Nanobody design against a Sulfurovum NifU N-terminal domain protein

The target was a Sulfurovum protein containing a NifU N-terminal domain, a family associated with iron-sulfur cluster assembly.

Target sequence: MIEVKDFKTHGYNVTNEQAGMLNEHYHNPKNRWALQEYNARGIGRNPSNYGQFDLFLLIDDQGSIENVGYEFNGCPTISFVASIYTEEMKGTSLEEALKTAQVSLEEMAAQDNCEECTQMILLAFLGAYENYQNRKNNIDEEYGLKMIENNPSFANQTCG

Starting nanobody: EVQLVESGGGTVQPGGSLRLSCEVSGTIFNIIIMGWDRQAPGKQRELVATIGRFGKTDYADSVKGRFAISRDKDKNTVYLEMNNLKPEDTAVYYCDVIEFDSSRGTFHHSWGQGTQVTVSS

Predicted starting complex, target first:
Amino acid sequence: MIEVKDFKTHGYNVTNEQAGMLNEHYHNPKNRWALQEYNARGIGRNPSNYGQFDLFLLIDDQGSIENVGYEFNGCPTISFVASIYTEEMKGTSLEEALKTAQVSLEEMAAQDNCEECTQMILLAFLGAYENYQNRKNNIDEEYGLKMIENNPSFANQTCG
Amino acid sequence: EVQLVESGGGTVQPGGSLRLSCEVSGTIFNIIIMGWDRQAPGKQRELVATIGRFGKTDYADSVKGRFAISRDKDKNTVYLEMNNLKPEDTAVYYCDVIEFDSSRGTFHHSWGQGTQVTVSS
């Protein structure tokens, strides 16, 4: 179990401001709640352990991500990365965020990286992206679902 | 883990410019801090600039307004544009990252091999 206060004692080269910001994300994760107002929703699900990440986006007229919220189960330490990721995502374009998610998933696949918690976040975003497009095309869809695929290279690996 | 390769260092006169590059490979999503440090002879390593996944930047006061960090989203490459270079900017510059493994709840700090920047008359 990690403790964010250990940043400095483990020799991490961060400013005091960075250490404080990381501590805040760790102890008080941002955006960890379902949005009341949203126009895109996606779920990344791990069928192996029933974990899932549920992502809510409010996308503005300019195609930028105005607000973000999420809920999850199955990965107790995921909230740290999710807090950082969703805070960084605010104010960026939906297409920029899509590119980031696609590249990240491609990198994980190319390296046989089996970090399932990260996959759930990225897949939830892809589901939210498709849900947004479907809603714009008047398709009645509550959320976009993406499942971690049954991949033999992941089947025997431990992701923590 | 990610792998980091710096390039672009060299010798310039005061007032000159250089562009450093850092090619990053591996799973970039796990990176929570990405940027540049430097270490001058006999001094402690110091943070120079950082950039987030979506382009938010931060700078040490000593380089603010003179240095610009950026990234190429298509090539996983981080750049440091250094302008109006001064003798006190002479150092080995390291590209560095802090990664967080969400499944294990662990941190890992990595640096490249470094690239020398020398500002001399």
């Amino acid at each position: 179990m990690i403790e964010v206060k250990d940043f400095k004692t483990h020799g991490y080269n961060v400013t005091n401001e960075q250490a404080g910001m990381l501590n805040e994300h760790y102890h008080n994760p941002k955006n960890r709640w379902a949005l009341q107002e949203y126009n895109a929703r996606g779920i990344g699900r791990n069928p192996s352990n029933y974990g899932q990440f549920d992502l809510f986006l409010l996308i503005d007229d300019q195609g930028s991500i105005e607000n973000v919220g999420y809920e999850f189960n199955g990965c107790p330490t995921i909230s740290f990365v999710a807090s950082i990721y969703t805070e960084e995502m605010k104010g960026t374009s939906l297409e920029e965020a899509l590119k980031t998610a696609q590249v990240s998933l491609e990198e994980m696949a190319a390296q046989d990286n089996c970090e399932e918690c990260t996959q759930m976040i990225l897949l939830a975003f892809l589901g939210a992206y498709e849900n947004y497009q479907n809603r714009k095309n008047n398709i009645d869809e509550e959320y976009g679902l993406k499942m971690i695929e049954n991949n033999p290279s992941f089947a025997n690996q431990t992701c923590g | 883990e990610v792998q980091l390769v710096e390039s672009g260092g060299g010798t310039v006169q005061p007032g000159g410019s250089l562009r450093l590059s850092c090619e990053v490979s591996g799973t970039i999503f796990n990176i929570i801090i990405m940027g540049w440090d430097r270490q001058a002879p006999g001094k402690q390593r110091e943070l120079v600039a950082t950039i987030g996944r979506f382009g938010k930047t931060d700078y040490a006061d000593s380089v603010k307004g003179r240095f610009a960090i950026s990234r190429d989203k298509d090539k996983n490459t981080v750049y440091l544009e250094m302008n109006n270079l001064k003798p006190e900017d002479t150092a080995v510059y390291y590209c560095d990252v802090i990664e967080f493994d969400s499944s294990r709840g662990t941190f890992h700090h990595s640096w490249g091999q470094g690239t020398q920047v020398t500002v001399s008359s």

The site combined a helical surface, including the target's Phe80, Tyr85, Glu88 and Glu107, with loops around Tyr12 and Glu115. Numbering was sequential along each chain rather than by an antibody scheme. All structures and binding changes were computed, not measured. Each trial made swaps in the nanobody and was compared with the incumbent, the best design up to then.

Trial 1. G105F replaced a binder CDR3 glycine that only grazed the target's Thr77. The variant ranked better and became the incumbent. The new ring packed on the target's Tyr26 and Thr77, probably covering surface that glycine had left bare, and the binder's Ser102 gained a hydrogen bond to the target's Glu115.

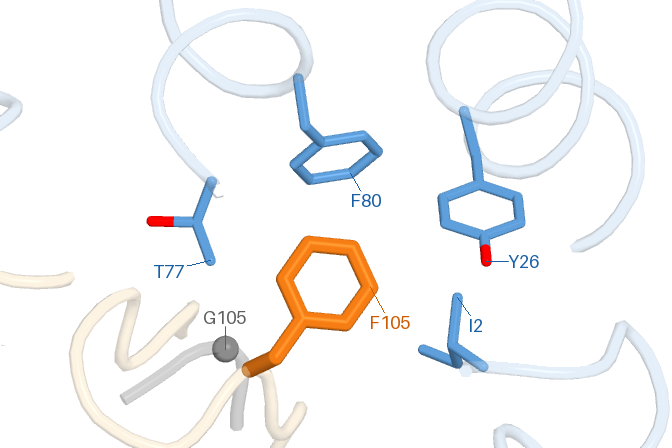
G105F with the target's Ile2, Tyr26, Thr77 and Phe80; in close-ups the old side chain is gray, the new one orange and target residues blue. Each close-up shows one of several predicted models, with close polar atoms joined by dashes; the text counts only contacts that most of the models share.

Trial 2. F29E+R53T changed two binder loops. In the incumbent, CDR1's Phe29 lay loosely by the target's Glu107, Asn113 and Glu115. CDR2's Arg53 packed on Tyr85, hydrogen-bonded to Ser104 and, through its backbone, to Glu88, and formed a salt bridge with Glu107. Predicted affinity was lower. The pose shifted, Glu29 hardly reached the target, and Thr53 kept only the Tyr85 and Glu88 contacts. Both removing a positive charge and adding a negative one may have suited this acidic surface poorly.

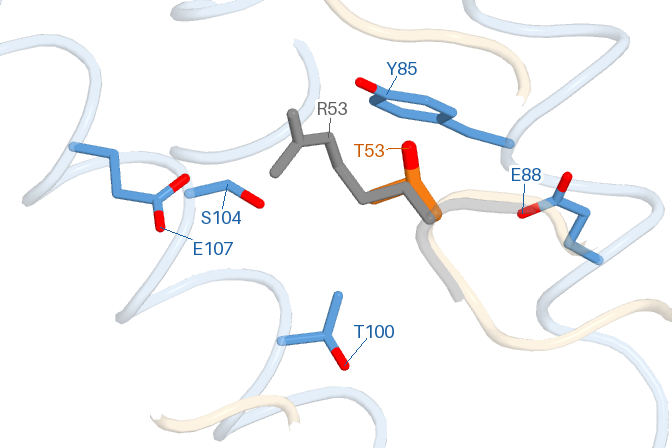
R53T with the target's Tyr85, Glu88, Thr100, Ser104 and Glu107.

Trial 3. I28Y+N30R+F54S altered the binder's Ile28, packed on the target's Glu107; Asn30, just brushing Glu115; and CDR2's Phe54, nestled among Tyr85, Glu88, Met89, Ala97 and Thr100. The predicted effect was negative. Tyr28 hydrogen-bonded to Glu88 and Glu107, and Arg30 formed a salt bridge with Glu115, but Ser54 made no lasting contact. The lost aromatic packing plausibly outweighed the polar gains, although the swaps were not separated.

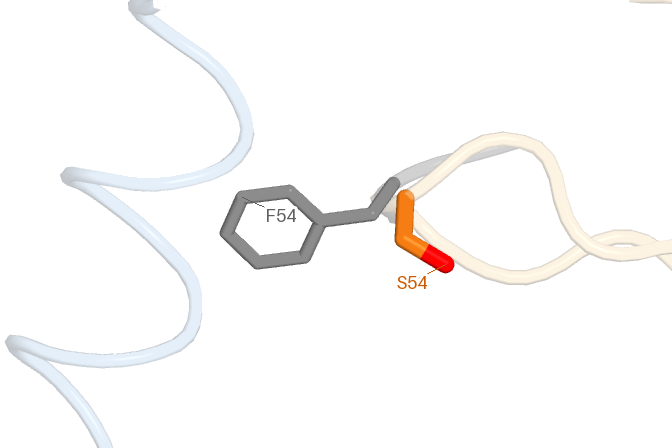
F54S, with the old binder laid onto the new pose and no target residue close enough to draw.

Trial 4. G26S added a small side chain at the start of the binder's CDR1, where glycine had only faint contact with the target's Gln111. This design ranked worse. Ser26 was similarly peripheral, skimming Glu107 and Gln111, so the contacts did not explain the result. The loop may have needed glycine's backbone freedom.

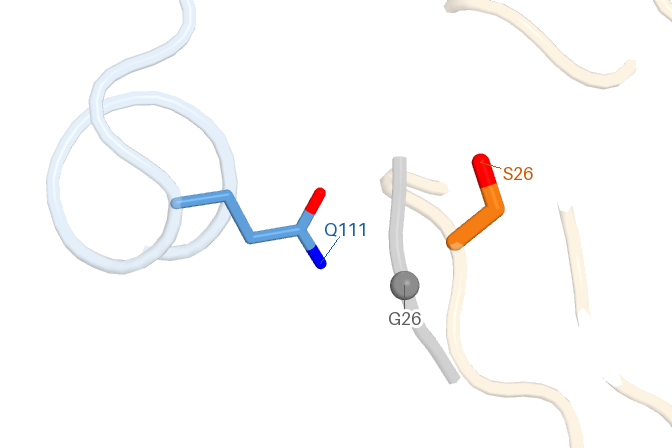
G26S near the target's Gln111, with the old binder laid onto the new pose.

Trial 5. G52A+F105V changed the binder's Gly52, a CDR2 residue at the fringe of the target's Glu88, and Phe105, which rested on Tyr26 and Thr77. The variant was expected to be a weaker binder. Ala52 added no real contact, and Val105 held Thr77 but not Tyr26. Binder Leu47 also left target Thr15, and binder Phe107 lost its backbone bond to target Tyr12. Valine was perhaps too short, though the alanine could have contributed.

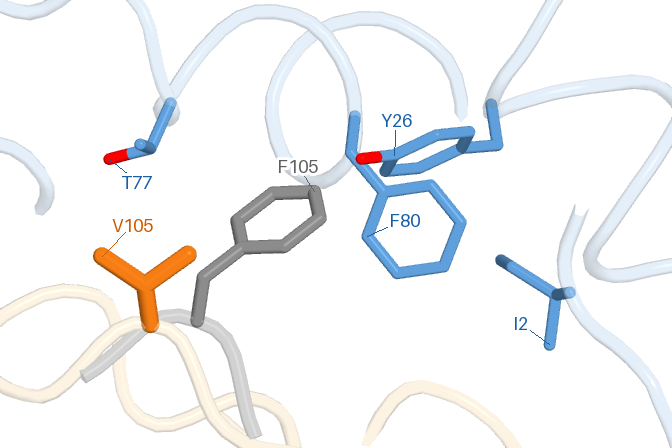
F105V with the target's Ile2, Tyr26, Thr77 and Phe80.

Trial 6. I32T put a smaller, polar residue in the binder's CDR1, where Ile32 packed on the target's Phe80. It ranked far worse. The complex could not be modelled reliably, leaving no new contacts to inspect. A hydroxyl was probably a poor substitute for hydrocarbon against this aromatic patch.

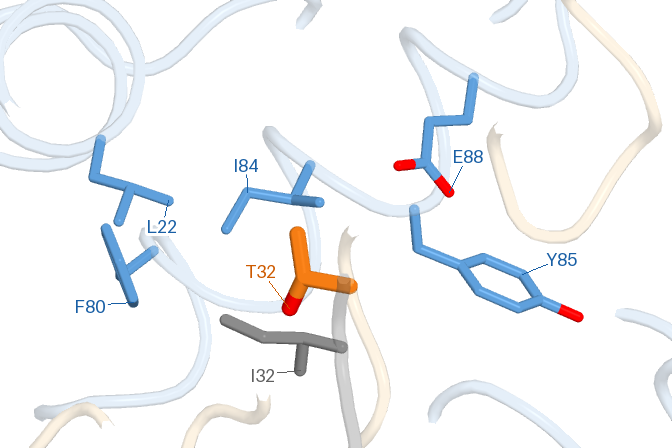
I32T with the target's Leu22, Phe80, Ile84, Tyr85 and Glu88.

Trial 7. G26K+G52T replaced the binder glycines lying just at the edges of the target's Gln111 and Glu88, respectively. Predicted affinity was much lower, and no dependable binding arrangement emerged. Neither glycine had much contact to lose, so crowding or altered loop shape seemed likelier, with either swap a possible cause.

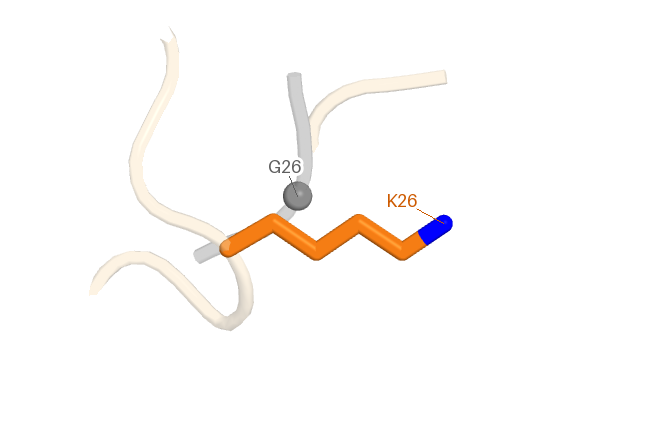
G26K, with the variant laid onto the earlier design's pose and no target residue close enough to draw.

Trial 8. H109Q exchanged a binder CDR3 histidine that packed on the target's Tyr12, Asn13 and Val14 and bonded to the Asn13 backbone. The predicted effect was positive, and the swap was carried forward. Gln109 packed on Val14 and hydrogen-bonded to its backbone and to Gln18. The flexible amide apparently reached polar partners that the ring could not. The binder's Lys73 also settled against the target's Thr100.

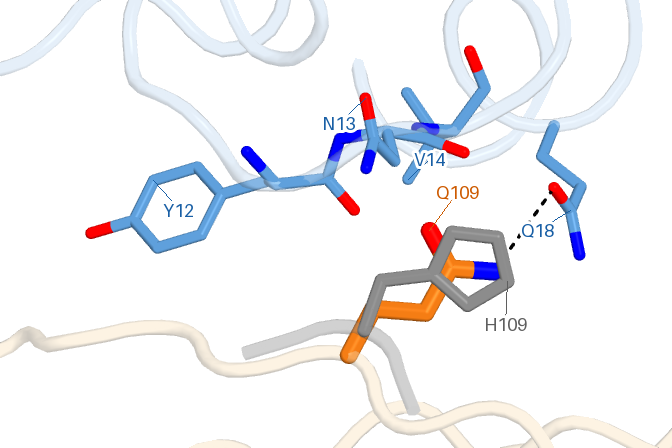
H109Q with the target's Tyr12, Asn13, Val14 and Gln18.

Trial 9. F29R introduced a positive charge at the binder's Phe29, which by now packed on the target's Met108, Gln111, Asn113 and Glu115. Predicted affinity was essentially unchanged, and the incumbent stayed. Arg29 formed a salt bridge with Glu115 and a backbone bond to Asn113. Neighboring binder residues gained hydrogen bonds, while Ile28 lost packing on the target's Glu107 and Phe54 on Leu122. Gains and losses seemed to cancel.

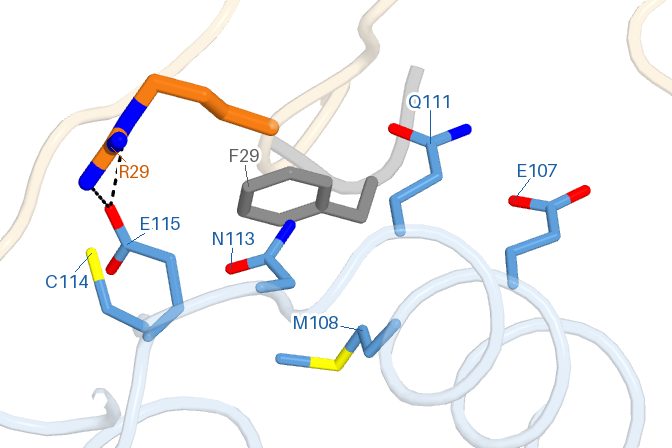
F29R with the target's Glu107, Met108, Gln111, Asn113, Cys114 and Glu115.

Trial 10. F54R replaced the binder ring seated among the target's Tyr85, Glu88, Met89, Ala97, Thr100 and Leu122. The result was expected to be a far weaker binder. Its placement on the target was too uncertain to interpret. Despite the nearby Glu88, this pocket was largely nonpolar and probably could not accommodate a buried charge.

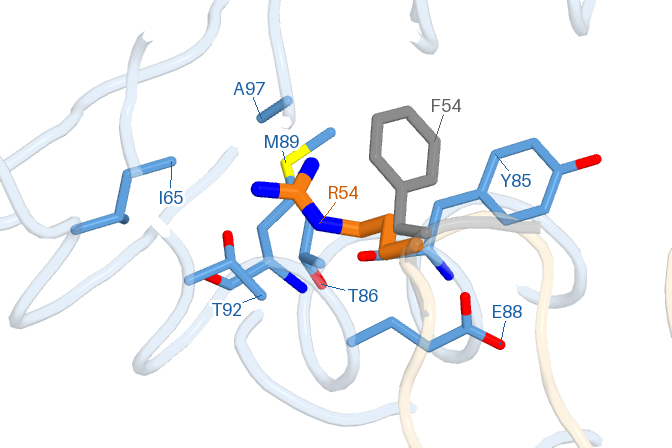
F54R, with the variant laid onto the earlier design's pose, among the target's Ile65, Tyr85, Thr86, Glu88, Met89, Thr92 and Ala97.

Trial 11. K56T shortened and neutralized a binder CDR2 lysine that lay against the target's Glu88. The predicted effect was strongly negative. Thr56 found no stable partner, and CDR1 rearranged: the binder's Phe29 moved from the target's Met108 and Asn113 to Val81 and Tyr85, while Ile32 lost Tyr85. A long, positive side chain beside Glu88 may have helped hold the whole pose.

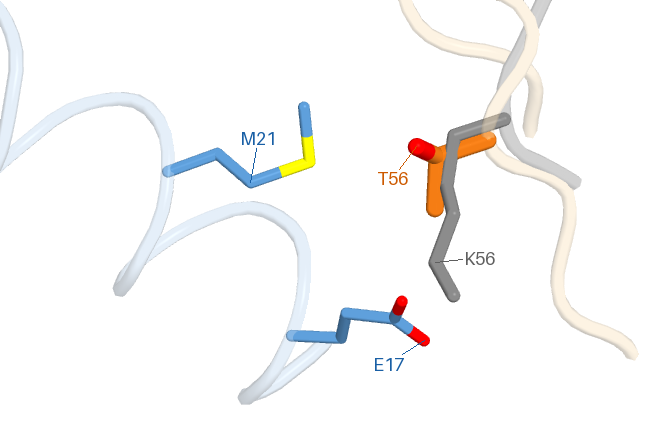
K56T near the target's Glu17 and Met21, with the old binder laid onto the new pose.

Trial 12. F29S+I31V made two binder CDR1 residues smaller. Phe29 packed on the target's Met108, Gln111, Asn113 and Glu115, while Ile31 scarcely met Tyr85. The pair ranked better, and both swaps joined the incumbent. Ser29 packed on Glu107, Met108 and Asn113 and hydrogen-bonded to Gln111 and Asn113, whereas Val31 remained marginal. Binder Asn30 also bonded to Asn113, though Ser102 lost its backbone bond to Glu115. A close fit of serine to the target's amides was a plausible reason, but it was not tested apart from the valine.

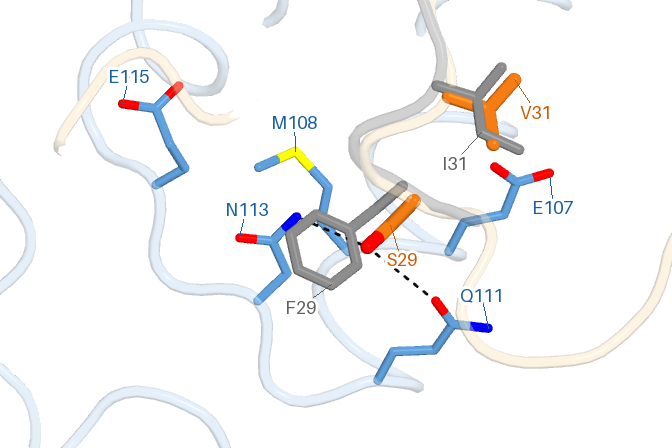
F29S+I31V with the target's Glu107, Met108, Gln111, Asn113 and Glu115.

Trial 13. R53I changed only the binder's Arg53, which still contacted the target's Tyr85, Glu88 and Ser104 and paired with Glu107. Predicted affinity came out lower. Ile53 packed on Tyr85 and Thr100 and kept the backbone bond to Glu88, but the Ser104 hydrogen bond and Glu107 salt bridge were gone. A new salt bridge from binder Lys56 to target Glu87 did not make up the difference. As with threonine earlier, arginine's charged tip seemed to be what was missing.

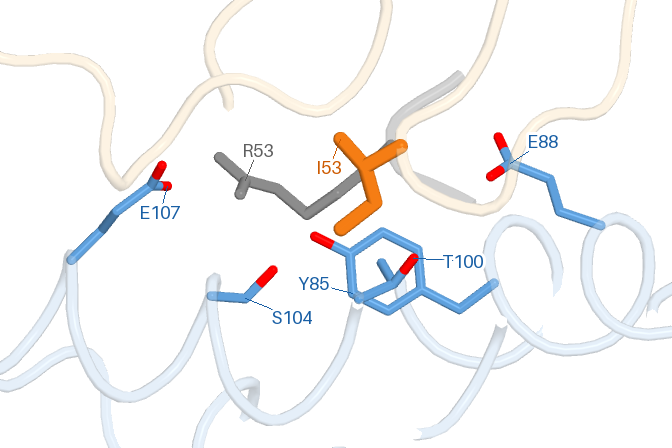
R53I with the target's Tyr85, Glu88, Thr100, Ser104 and Glu107.

Trial 14. G52A+G55M+F107K changed two binder CDR2 glycines in slight contact with the target's Glu88, plus CDR3's Phe107, which packed on Phe7. The combination ranked far worse. Ala52 packed on Glu88 and Lys107 on Phe7, while Met55 had no persistent contact. The binder's Arg45 reached the target's Asn13, but Arg53 lost its backbone bond to Glu88 and Ser102 its bond to Glu115. A distorted CDR2, a charge against Phe7, or both could have been responsible.

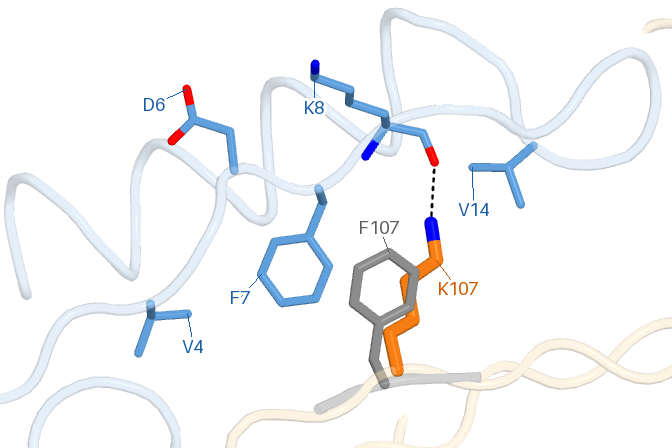
F107K with the target's Val4, Asp6, Phe7, Lys8 and Val14.

Trial 15. S29T added a methyl group to the binder's Ser29, which packed by the target's Glu107 and Met108 and bonded to Gln111 and Asn113. The variant was expected to be a weaker binder. Thr29 kept that packing and the Asn113 hydrogen bond but no longer bonded to Gln111. Since much larger residues had been accommodated here, branching probably disturbed serine's particular bonding geometry rather than simply overfilling the space.

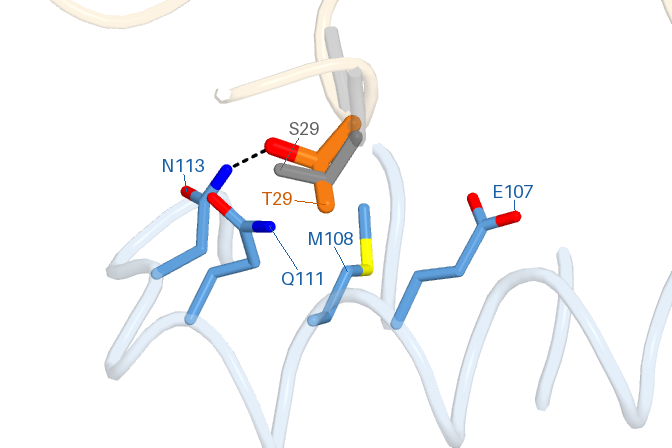
S29T with the target's Glu107, Met108, Gln111 and Asn113.

Trial 16. G52H+K56R enlarged two binder residues near the target's Glu88: Gly52, which hardly contacted it, and Lys56, which packed on it. The predicted effect was negative. His52 packed on the target's Met21 and Glu88 and hydrogen-bonded to the latter, and Arg56 retained lysine's contact. Despite these and other gains, binder Arg53 again lost its backbone bond to Glu88. A side chain at position 52 may have displaced the loop, though that swap was never tried alone.

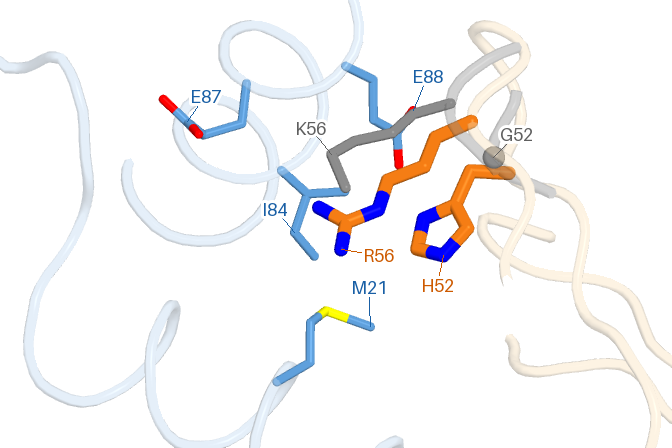
G52H+K56R with the target's Met21, Ile84, Glu87 and Glu88.

Trial 17. N30T+S102E+F107L changed the binder's Asn30, hydrogen-bonded to the target's Asn113; Ser102, bonded to Thr77 and Glu115; and Phe107, packed on Phe7. Predicted affinity was higher, and all three swaps were kept. Thr30 made only glancing contact. Glu102 bonded to the backbone of the target's Glu115, Glu116, Cys117 and Thr118, and to the Thr118 side chain. Backbone amides suit a carboxylate, which may have offset the like charge of Glu115 nearby. Leu107 packed on Val4, Phe7 and Phe80 and made a backbone-to-backbone bond with Lys8. Either CDR3 swap could have driven the gain.

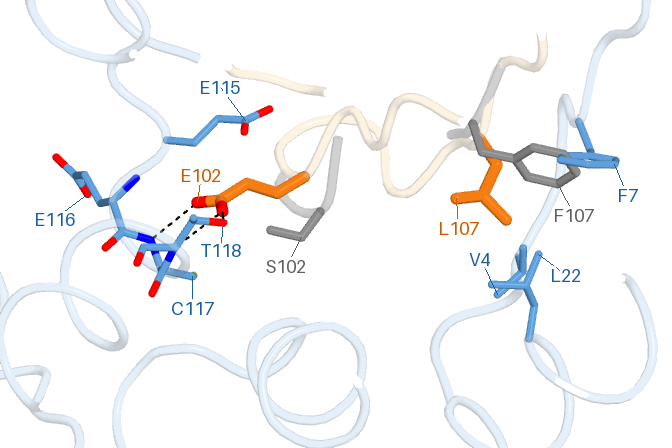
S102E+F107L with the target's Val4, Phe7, Leu22, Glu115, Glu116, Cys117 and Thr118.

The best design overall came from trial 17 and carried F29S+N30T+I31V+S102E+G105F+F107L+H109Q. It ranked far better than the start, with a confidently predicted interface.

Final nanobody: EVQLVESGGGTVQPGGSLRLSCEVSGTISTVIIMGWDRQAPGKQRELVATIGRFGKTDYADSVKGRFAISRDKDKNTVYLEMNNLKPEDTAVYYCDVIEFDESRFTLHQSWGQGTQVTVSS

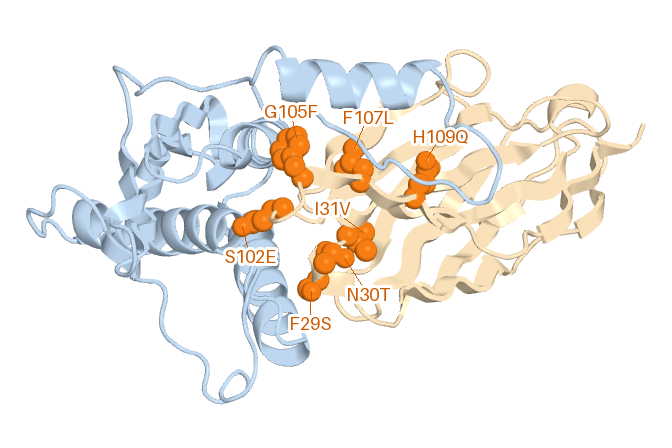
The whole final complex, with the target pale blue, the binder pale orange and side chains that differ from the start as orange spheres.

The predictions favored nonpolar anchors on the binder: Phe54 in the target's pocket around Tyr85 and Met89, Ile32 on the Phe80 and Tyr85 patch, and Phe105 against Tyr26 and Thr77. Around them, they favored long, positive binder side chains, with Arg53 reaching the target's Glu107 and Lys56 beside Glu88, and a flexible amide, Gln109, by the target's Val14 and Gln18. Binder Ser29 at the target's Gln111 and Asn113, Glu102 at the backbone from Glu115 to Thr118, and Leu107 by Phe7 also fitted well, though each arrived with other swaps.

The predictions argued against polar or charged replacements for binder Ile32 and Phe54, against removing the charge at 53 or 56, and against threonine in place of Ser29. They also favored keeping Gly26 and, on evidence from combined swaps only, Gly52. New salt bridges alone did not ensure higher predicted affinity when existing packing or hydrogen bonds were lost.